The starting design was a nanobody directed at a bacterial PhoP family transcriptional regulator. All structures and binding effects described here were computed, and none was measured in the laboratory.

Target sequence: MSLSPTEFTLLRYFVINAGTVLSKPKILDHVWRYDFGGDVNVVESYVSYLRRKIDTGEKRLLHTLRGVGYVLREPR

Starting nanobody: QVQLQESGGGLVQAGGSLRLSCAASGITSDDYIMAWYRQTPGKQRERIAIITSRGRTSYVDSVKGRFTISRDDAKNTMYLQMNSLIPEDTAVYYCNLLLLSSHQVNRFWGRGTQVTVSS

Folding the sequences together gives this model.
Amino acid sequence: MSLSPTEFTLLRYFVINAGTVLSKPKILDHVWRYDFGGDVNVVESYVSYLRRKIDTGEKRLLHTLRGVGYVLREPR
Amino acid sequence: QVQLQESGGGLVQAGGSLRLSCAASGITSDDYIMAWYRQTPGKQRERIAIITSRGRTSYVDSVKGRFTISRDDAKNTMYLQMNSLIPEDTAVYYCNLLLLSSHQVNRFWGRGTQVTVSS
């Protein structure tokens, strides 16, 4: 399955940091480094794109922690 | 080409232990997640544990504290140590690889190994 450059960078960032909660601003800064027009809502959009591509209907790996960020891990 | 081969399954009495192995070959990137899945007849395949290429692990609640996923980097082999087995652990266990390379994500499966836990 092919990923856009941004989708790939985002997924790789989650994999490297599996188990660690990553805030939207931290994700934005790491993945979109110099995107001054970027909104934290772009992070939500790309997490959604990744979920459709890699979270195939079994228990999710990408979890939203409302008000905090995202984490790649097994569900509790 | 990526190949995954499970071994170590068998019949064991409740309370016993087994260690599963998944030998992997053809991995072309340092960016991956390996996982153990299991499936009972009539149910969907369930992922129960993951280990990343950086050694980070995570487990579902039903196996946490009883199962340990590990990896031997030198042999490209993943293990699942299963302790305190109960009849509900009876399933076909599958090795899975999610590999990130060249702006692609690809999923690979082993053939599975049967684990049967008798009471």

With each chain numbered sequentially, the nanobody's CDR3 lay along the target's Met1 and Leu3 and against helical residues Phe8, Leu11, Arg12 and Ile54. CDR1 met Arg12, Val15 and Leu72. CDR2 reached the stretch from Ile16 to Thr20 and, together with the framework, covered loop residues including Lys59, Leu61 and Glu74.

## Design 1: Ile33Trp

Ile33Trp, in CDR1, lowered predicted affinity sharply. The isoleucine had rested on the target's Val15 and Leu72, whereas the tryptophan variant could not be placed reliably. The indole was probably too large for this hydrophobic patch.

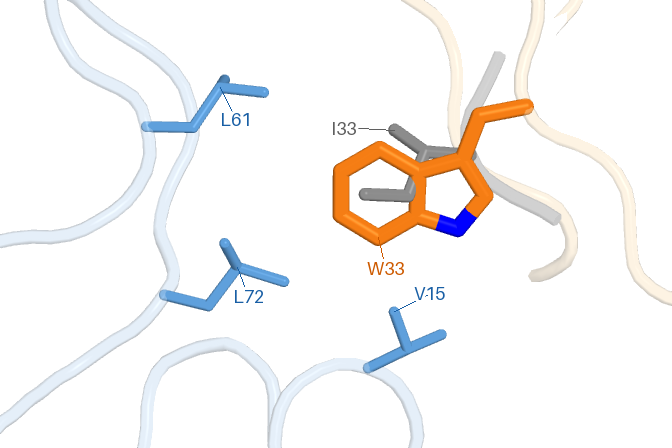
Ile33Trp beside target Val15, Leu61 and Leu72, with the old side chain gray, the new one orange and target residues blue. Throughout, dashed lines are the polar contacts of just the one model drawn; the description keeps to bonds found in a majority of the models.

## Design 2: Ile50Arg

With Ile50Arg in CDR2, predicted affinity fell steeply. Ile50 had lain against the target's Leu61 and Glu74, and without it no dependable binding mode emerged. Despite the nearby acid, the site seemed to need compact, nonpolar packing more than a long, charged side chain.

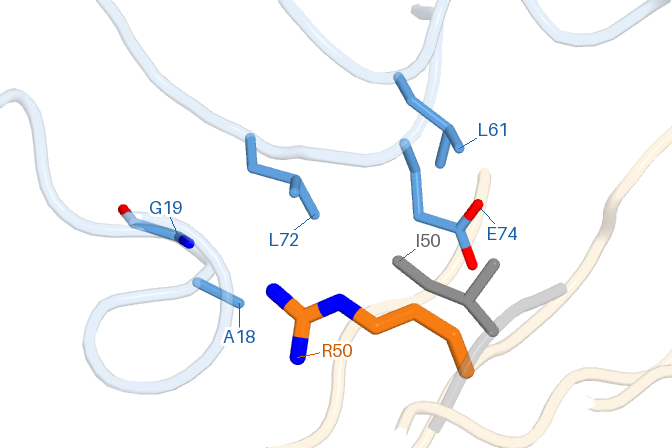
Ile50Arg with target Ala18, Gly19, Leu61, Leu72 and Glu74.

## Design 3: Ser102Tyr

Predicted affinity fell with Ser102Tyr in CDR3. Both serine and tyrosine only grazed the target's Phe8, so the contacts did not explain the loss.

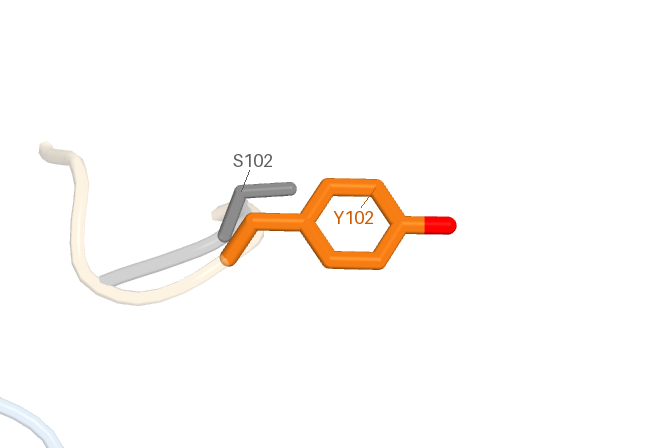
Ser102Tyr, with no target residue close enough to draw.

## Design 4: Asp31Ile

Asp31Ile, in CDR1, left predicted affinity about level. The aspartate's salt bridge to target Arg12 gave way to packing on Val15 and Ile16, and the binder's Arg54 no longer sat near the like charge of Arg12. These changes may have cancelled out.

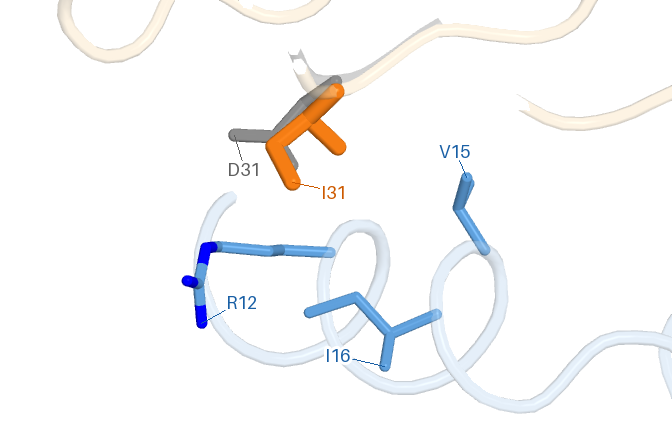
Asp31Ile with target Arg12, Val15 and Ile16.

## Design 5: Asp31Thr

Asp31Thr raised predicted affinity, and this design became the current lead. In place of the salt bridge, threonine hydrogen-bonded to target Arg12 and packed against Val15. Its hydroxyl and methyl groups plausibly suited a spot where charged and nonpolar surfaces meet, while aspartate and isoleucine each served only one.

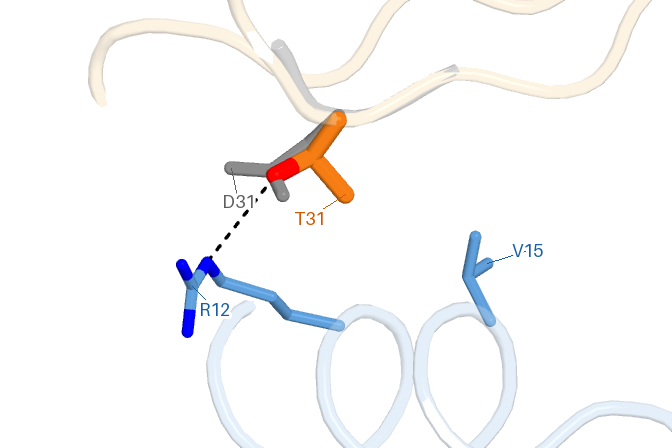
Asp31Thr with target Arg12 and Val15.

## Design 6: Tyr59Glu

Tyr59Glu, in CDR2, made little difference to predicted affinity and was not kept. Tyrosine had brushed the target's Glu74 and Pro75, and glutamate brushed only Glu74. The binder's Val105 also lost its packing on Met1, Leu11 and Ile54, at no evident cost.

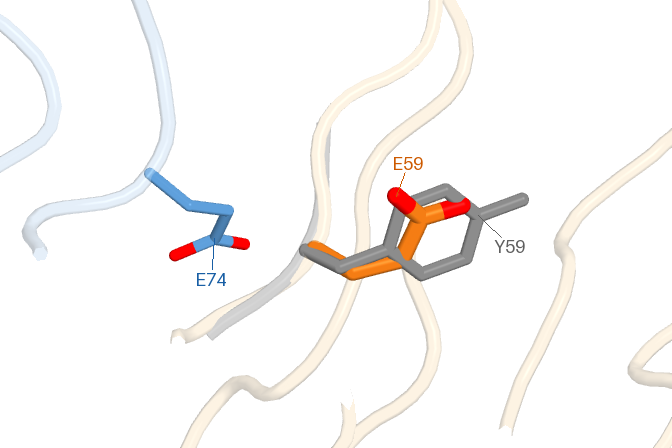
Tyr59Glu with target Glu74.

## Design 7: Ile33Glu

Ile33Glu brought a large fall in predicted affinity. As with tryptophan, no trustworthy complex was obtained. Placing a carboxylate against the target's Val15 and Leu72 would be costly, so the two substitutions suggested that this position needed both moderate size and hydrophobicity.

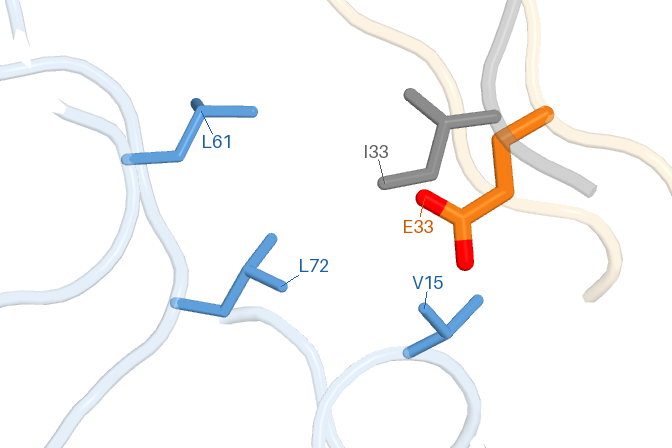
Ile33Glu laid onto the earlier design's pose, with target Val15, Leu61 and Leu72.

## Design 8: Leu100Tyr

Predicted affinity dropped heavily with Leu100Tyr in CDR3. Leucine had nestled among the target's Phe8, Leu11 and Arg12, but the variant's placement was uncertain. A rigid ring with a polar tip was probably hard to accommodate against this helix.

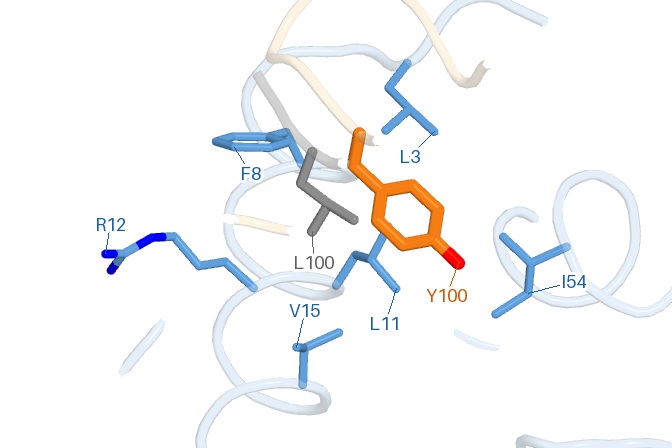
Leu100Tyr with target Leu3, Phe8, Leu11, Arg12, Val15 and Ile54.

## Design 9: Asn106Gly

Asn106Gly, also in CDR3, cut predicted affinity severely. Asparagine had hydrogen-bonded to the backbone of target Met1, while glycine made no lasting contact. The binder's Thr31 also lost its bond to Arg12, and Val105 its packing on Leu11 and Ile54. Removing an anchor while adding flexibility may have loosened the loop.

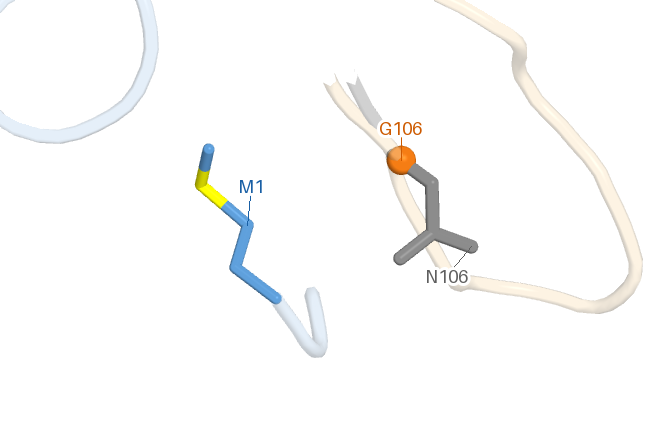
Asn106Gly with target Met1.

## Design 10: Ser101Pro

With Ser101Pro in CDR3, predicted affinity fell a long way. Either residue merely skimmed target Phe8, but the binder's Asn106 lost its bond to Met1, and Val105 came away from Leu11 and Ile54. Proline restricts the backbone and lacks an amide hydrogen, so it probably disturbed the loop's shape.

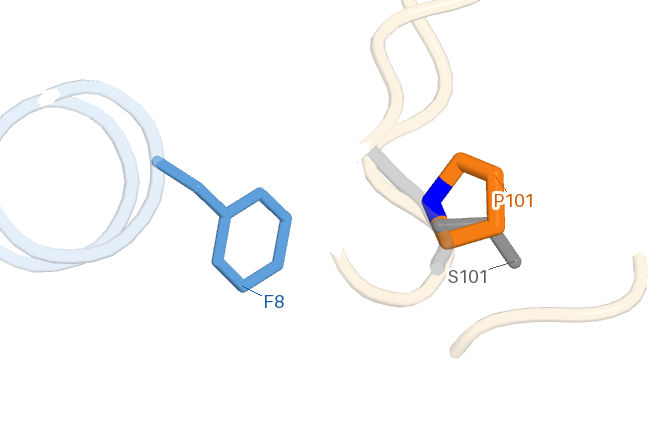
Ser101Pro with target Phe8.

## Design 11: Arg56Tyr

Predicted affinity rose with Arg56Tyr in CDR2, which joined Asp31Thr in the current lead. Arginine had packed on target Asn17 and Ala18 and hydrogen-bonded to Thr20 and the Ala18 backbone. Tyrosine instead lay across Ala18, Gly19 and Arg73, where a flat ring may have fitted better. Elsewhere, the binder's Val60 gained packing on Lys59, while Thr31 lost its bond to Arg12 and Val105 its packing on Met1.

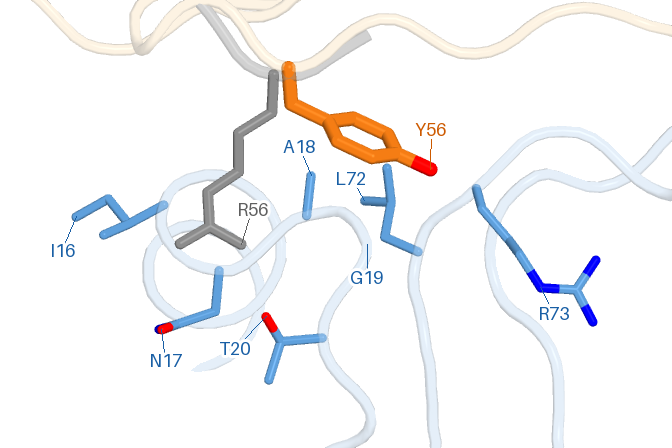
Arg56Tyr with target Ile16 through Thr20, Leu72 and Arg73.

## Design 12: Ser101Glu

Ser101Glu left predicted affinity essentially unchanged, and the current lead stood. Glutamate, like serine, made only glancing contact with target Phe8. Its tolerance here supported the idea that proline had acted through the backbone.

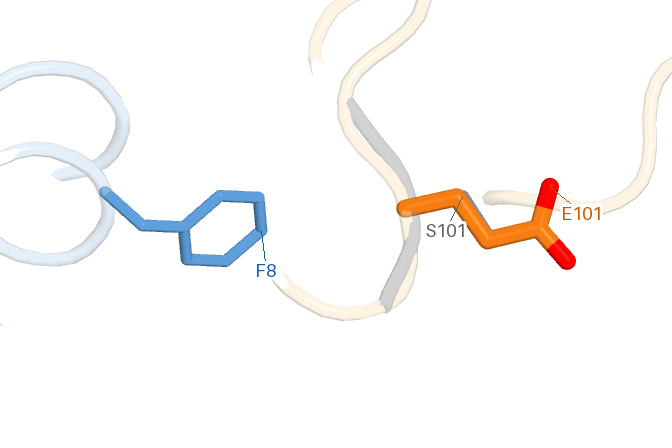
Ser101Glu with target Phe8.

## Design 13: Thr52Leu

Thr52Leu, in CDR2, caused a steep fall in predicted affinity. Leucine pressed on target Val15 and Ala18, which threonine had only lightly touched. However, the binder's Ile33 lost its packing on Leu72, Tyr56 on Arg73 and Val60 on Lys59. The extra bulk seemed to wedge neighboring contacts apart.

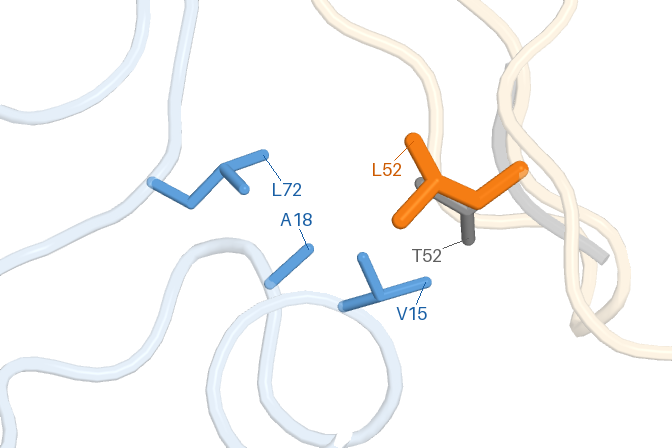
Thr52Leu with target Val15, Ala18 and Leu72.

## Design 14: Leu98Met + Ser101Glu

The CDR3 pair Leu98Met + Ser101Glu raised predicted affinity, and both entered the current lead. Neither leucine nor methionine at 98 held a persistent target contact, and position 101 still just grazed Phe8. The binder's Thr31 regained its bond to Arg12, while Glu46 lost its salt bridge to Lys59 and Val105 its packing on Leu11. Since Ser101Glu alone had been neutral, Leu98Met presumably contributed, by itself or through the pairing, but the contacts did not show how.

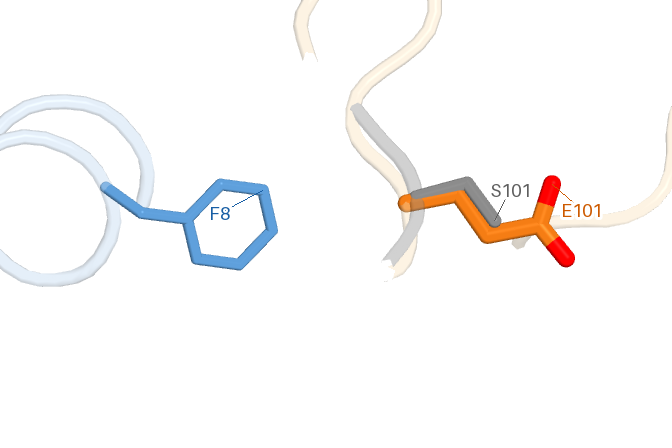
Ser101Glu in the double mutant, with target Phe8.

## Design 15: Leu100Phe

Leu100Phe lowered predicted affinity. The ring kept leucine's contacts with target Phe8, Leu11 and Arg12 and added Val15, and the binder's Thr31 and Val105 gained some packing. Yet the binder's His103 lost its backbone hydrogen bond to Leu3 and its contact with Pro5, and Val105 left Ile54. Aromatic bulk probably shifted CDR3, and the missing hydroxyl may explain why phenylalanine cost less than tyrosine.

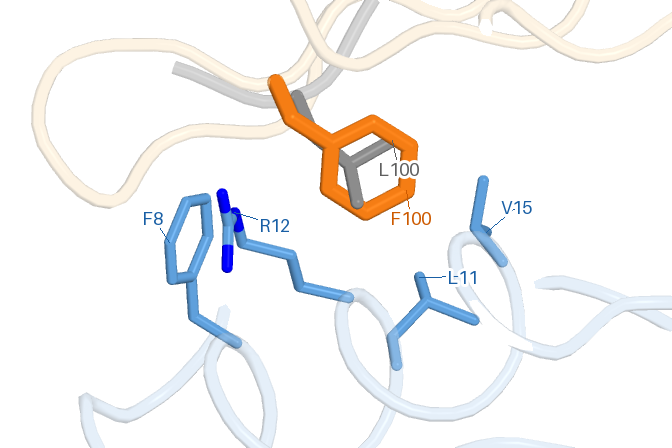
Leu100Phe with target Phe8, Leu11, Arg12 and Val15.

## Design 16: Tyr59Phe

Predicted affinity held steady with Tyr59Phe, which was not retained. The ring still only brushed target Glu74 and Pro75, and the salt bridge from binder Glu46 to Lys59 returned without apparent benefit. As glutamate had suggested, this peripheral position seemed permissive.

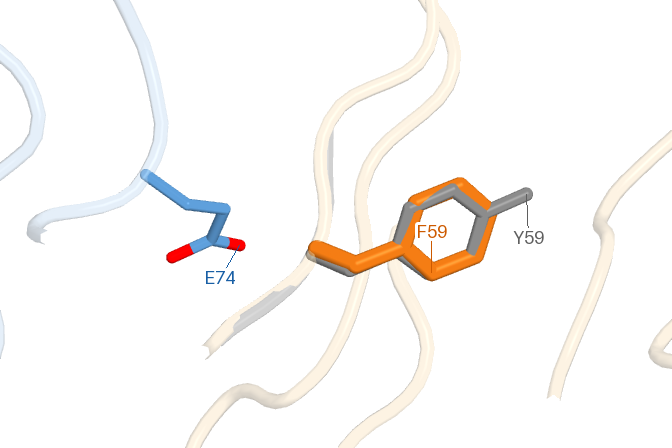
Tyr59Phe with target Glu74.

## Design 17: Thr52Ile

Thr52Ile sent predicted affinity down sharply. Isoleucine leaned on target Ala18, but the binder's Tyr56 again lost Arg73 and Thr31 lost its bond to Arg12, although the Glu46 salt bridge reappeared. Keeping threonine's branching was not enough, which pointed to its small size or its hydroxyl as the useful feature.

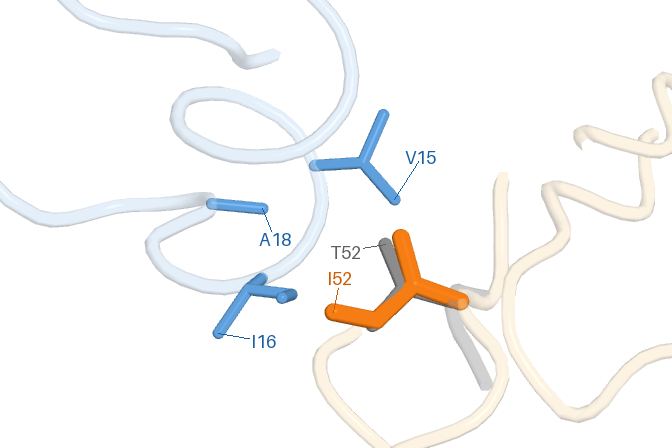
Thr52Ile with target Val15, Ile16 and Ala18.

## Design 18: Tyr56Leu

With Tyr56Leu, predicted affinity fell. Leucine still covered target Ala18 and Gly19 but no longer reached Arg73. That contact, which an aromatic face is well suited to make, was likely part of tyrosine's advantage.

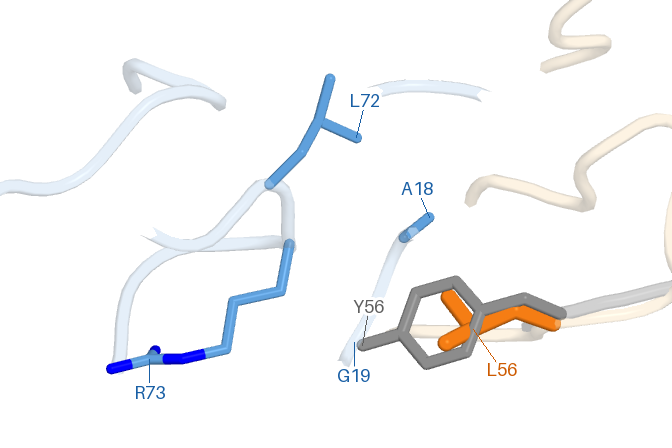
Tyr56Leu with target Ala18, Gly19, Leu72 and Arg73.

## Design 19: Tyr32Phe

Tyr32Phe, in CDR1, had no clear effect on predicted affinity and was not adopted. Both rings made only marginal contact with target Val15, so the hydroxyl appeared dispensable.

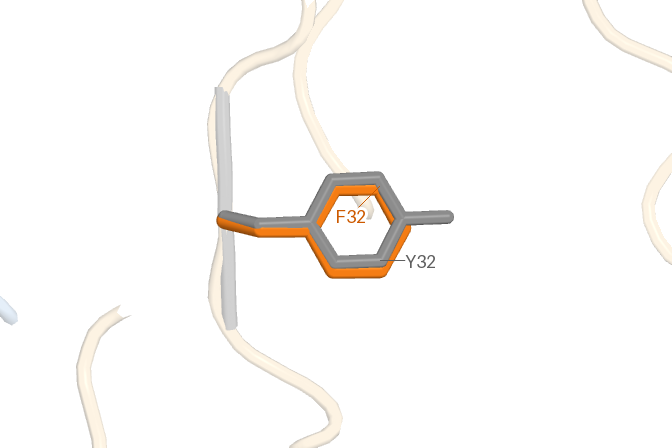
Tyr32Phe, with no target residue near enough to draw.

## The final design and what the target wants

The best overall was design 14, carrying Asp31Thr + Arg56Tyr + Leu98Met + Ser101Glu. Its predicted affinity was far above that of the starting nanobody, and its interface was modelled with confidence.

Final nanobody: QVQLQESGGGLVQAGGSLRLSCAASGITSDTYIMAWYRQTPGKQRERIAIITSRGYTSYVDSVKGRFTISRDDAKNTMYLQMNSLIPEDTAVYYCNLMLLESHQVNRFWGRGTQVTVSS

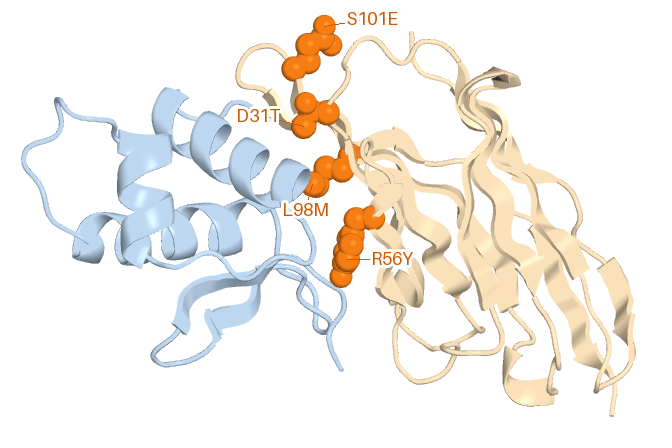
The final complex, with the target pale blue, the binder pale orange and side chains that differ from the start as orange spheres.

The predictions favored a core of medium-sized aliphatic binder residues: Ile33 on target Val15 and Leu72, Ile50 on Leu61 and Glu74, and Leu100 among Phe8, Leu11 and Arg12. Around it, they preferred threonine at 31, between Arg12 and Val15, tyrosine at 56, spanning Ala18, Gly19 and Arg73, and the small, polar Thr52. Met98 with Glu101 also helped, for unclear reasons.

The modelled CDR3 was held by hydrogen bonds to the target's backbone, from His103 to Leu3, Val105 and Asn106 to Met1, and Arg107 to Ile54. Framework Arg47 formed a salt bridge with Glu74, though it was never varied. Binder positions 32 and 59 tolerated the changes tried.

The predictions argued against aromatic or charged replacements in the aliphatic core, larger hydrophobic residues at 52, proline at 101, tyrosine at 102 and glycine at 106. Extra local packing was unfavorable when it came at the expense of neighboring contacts.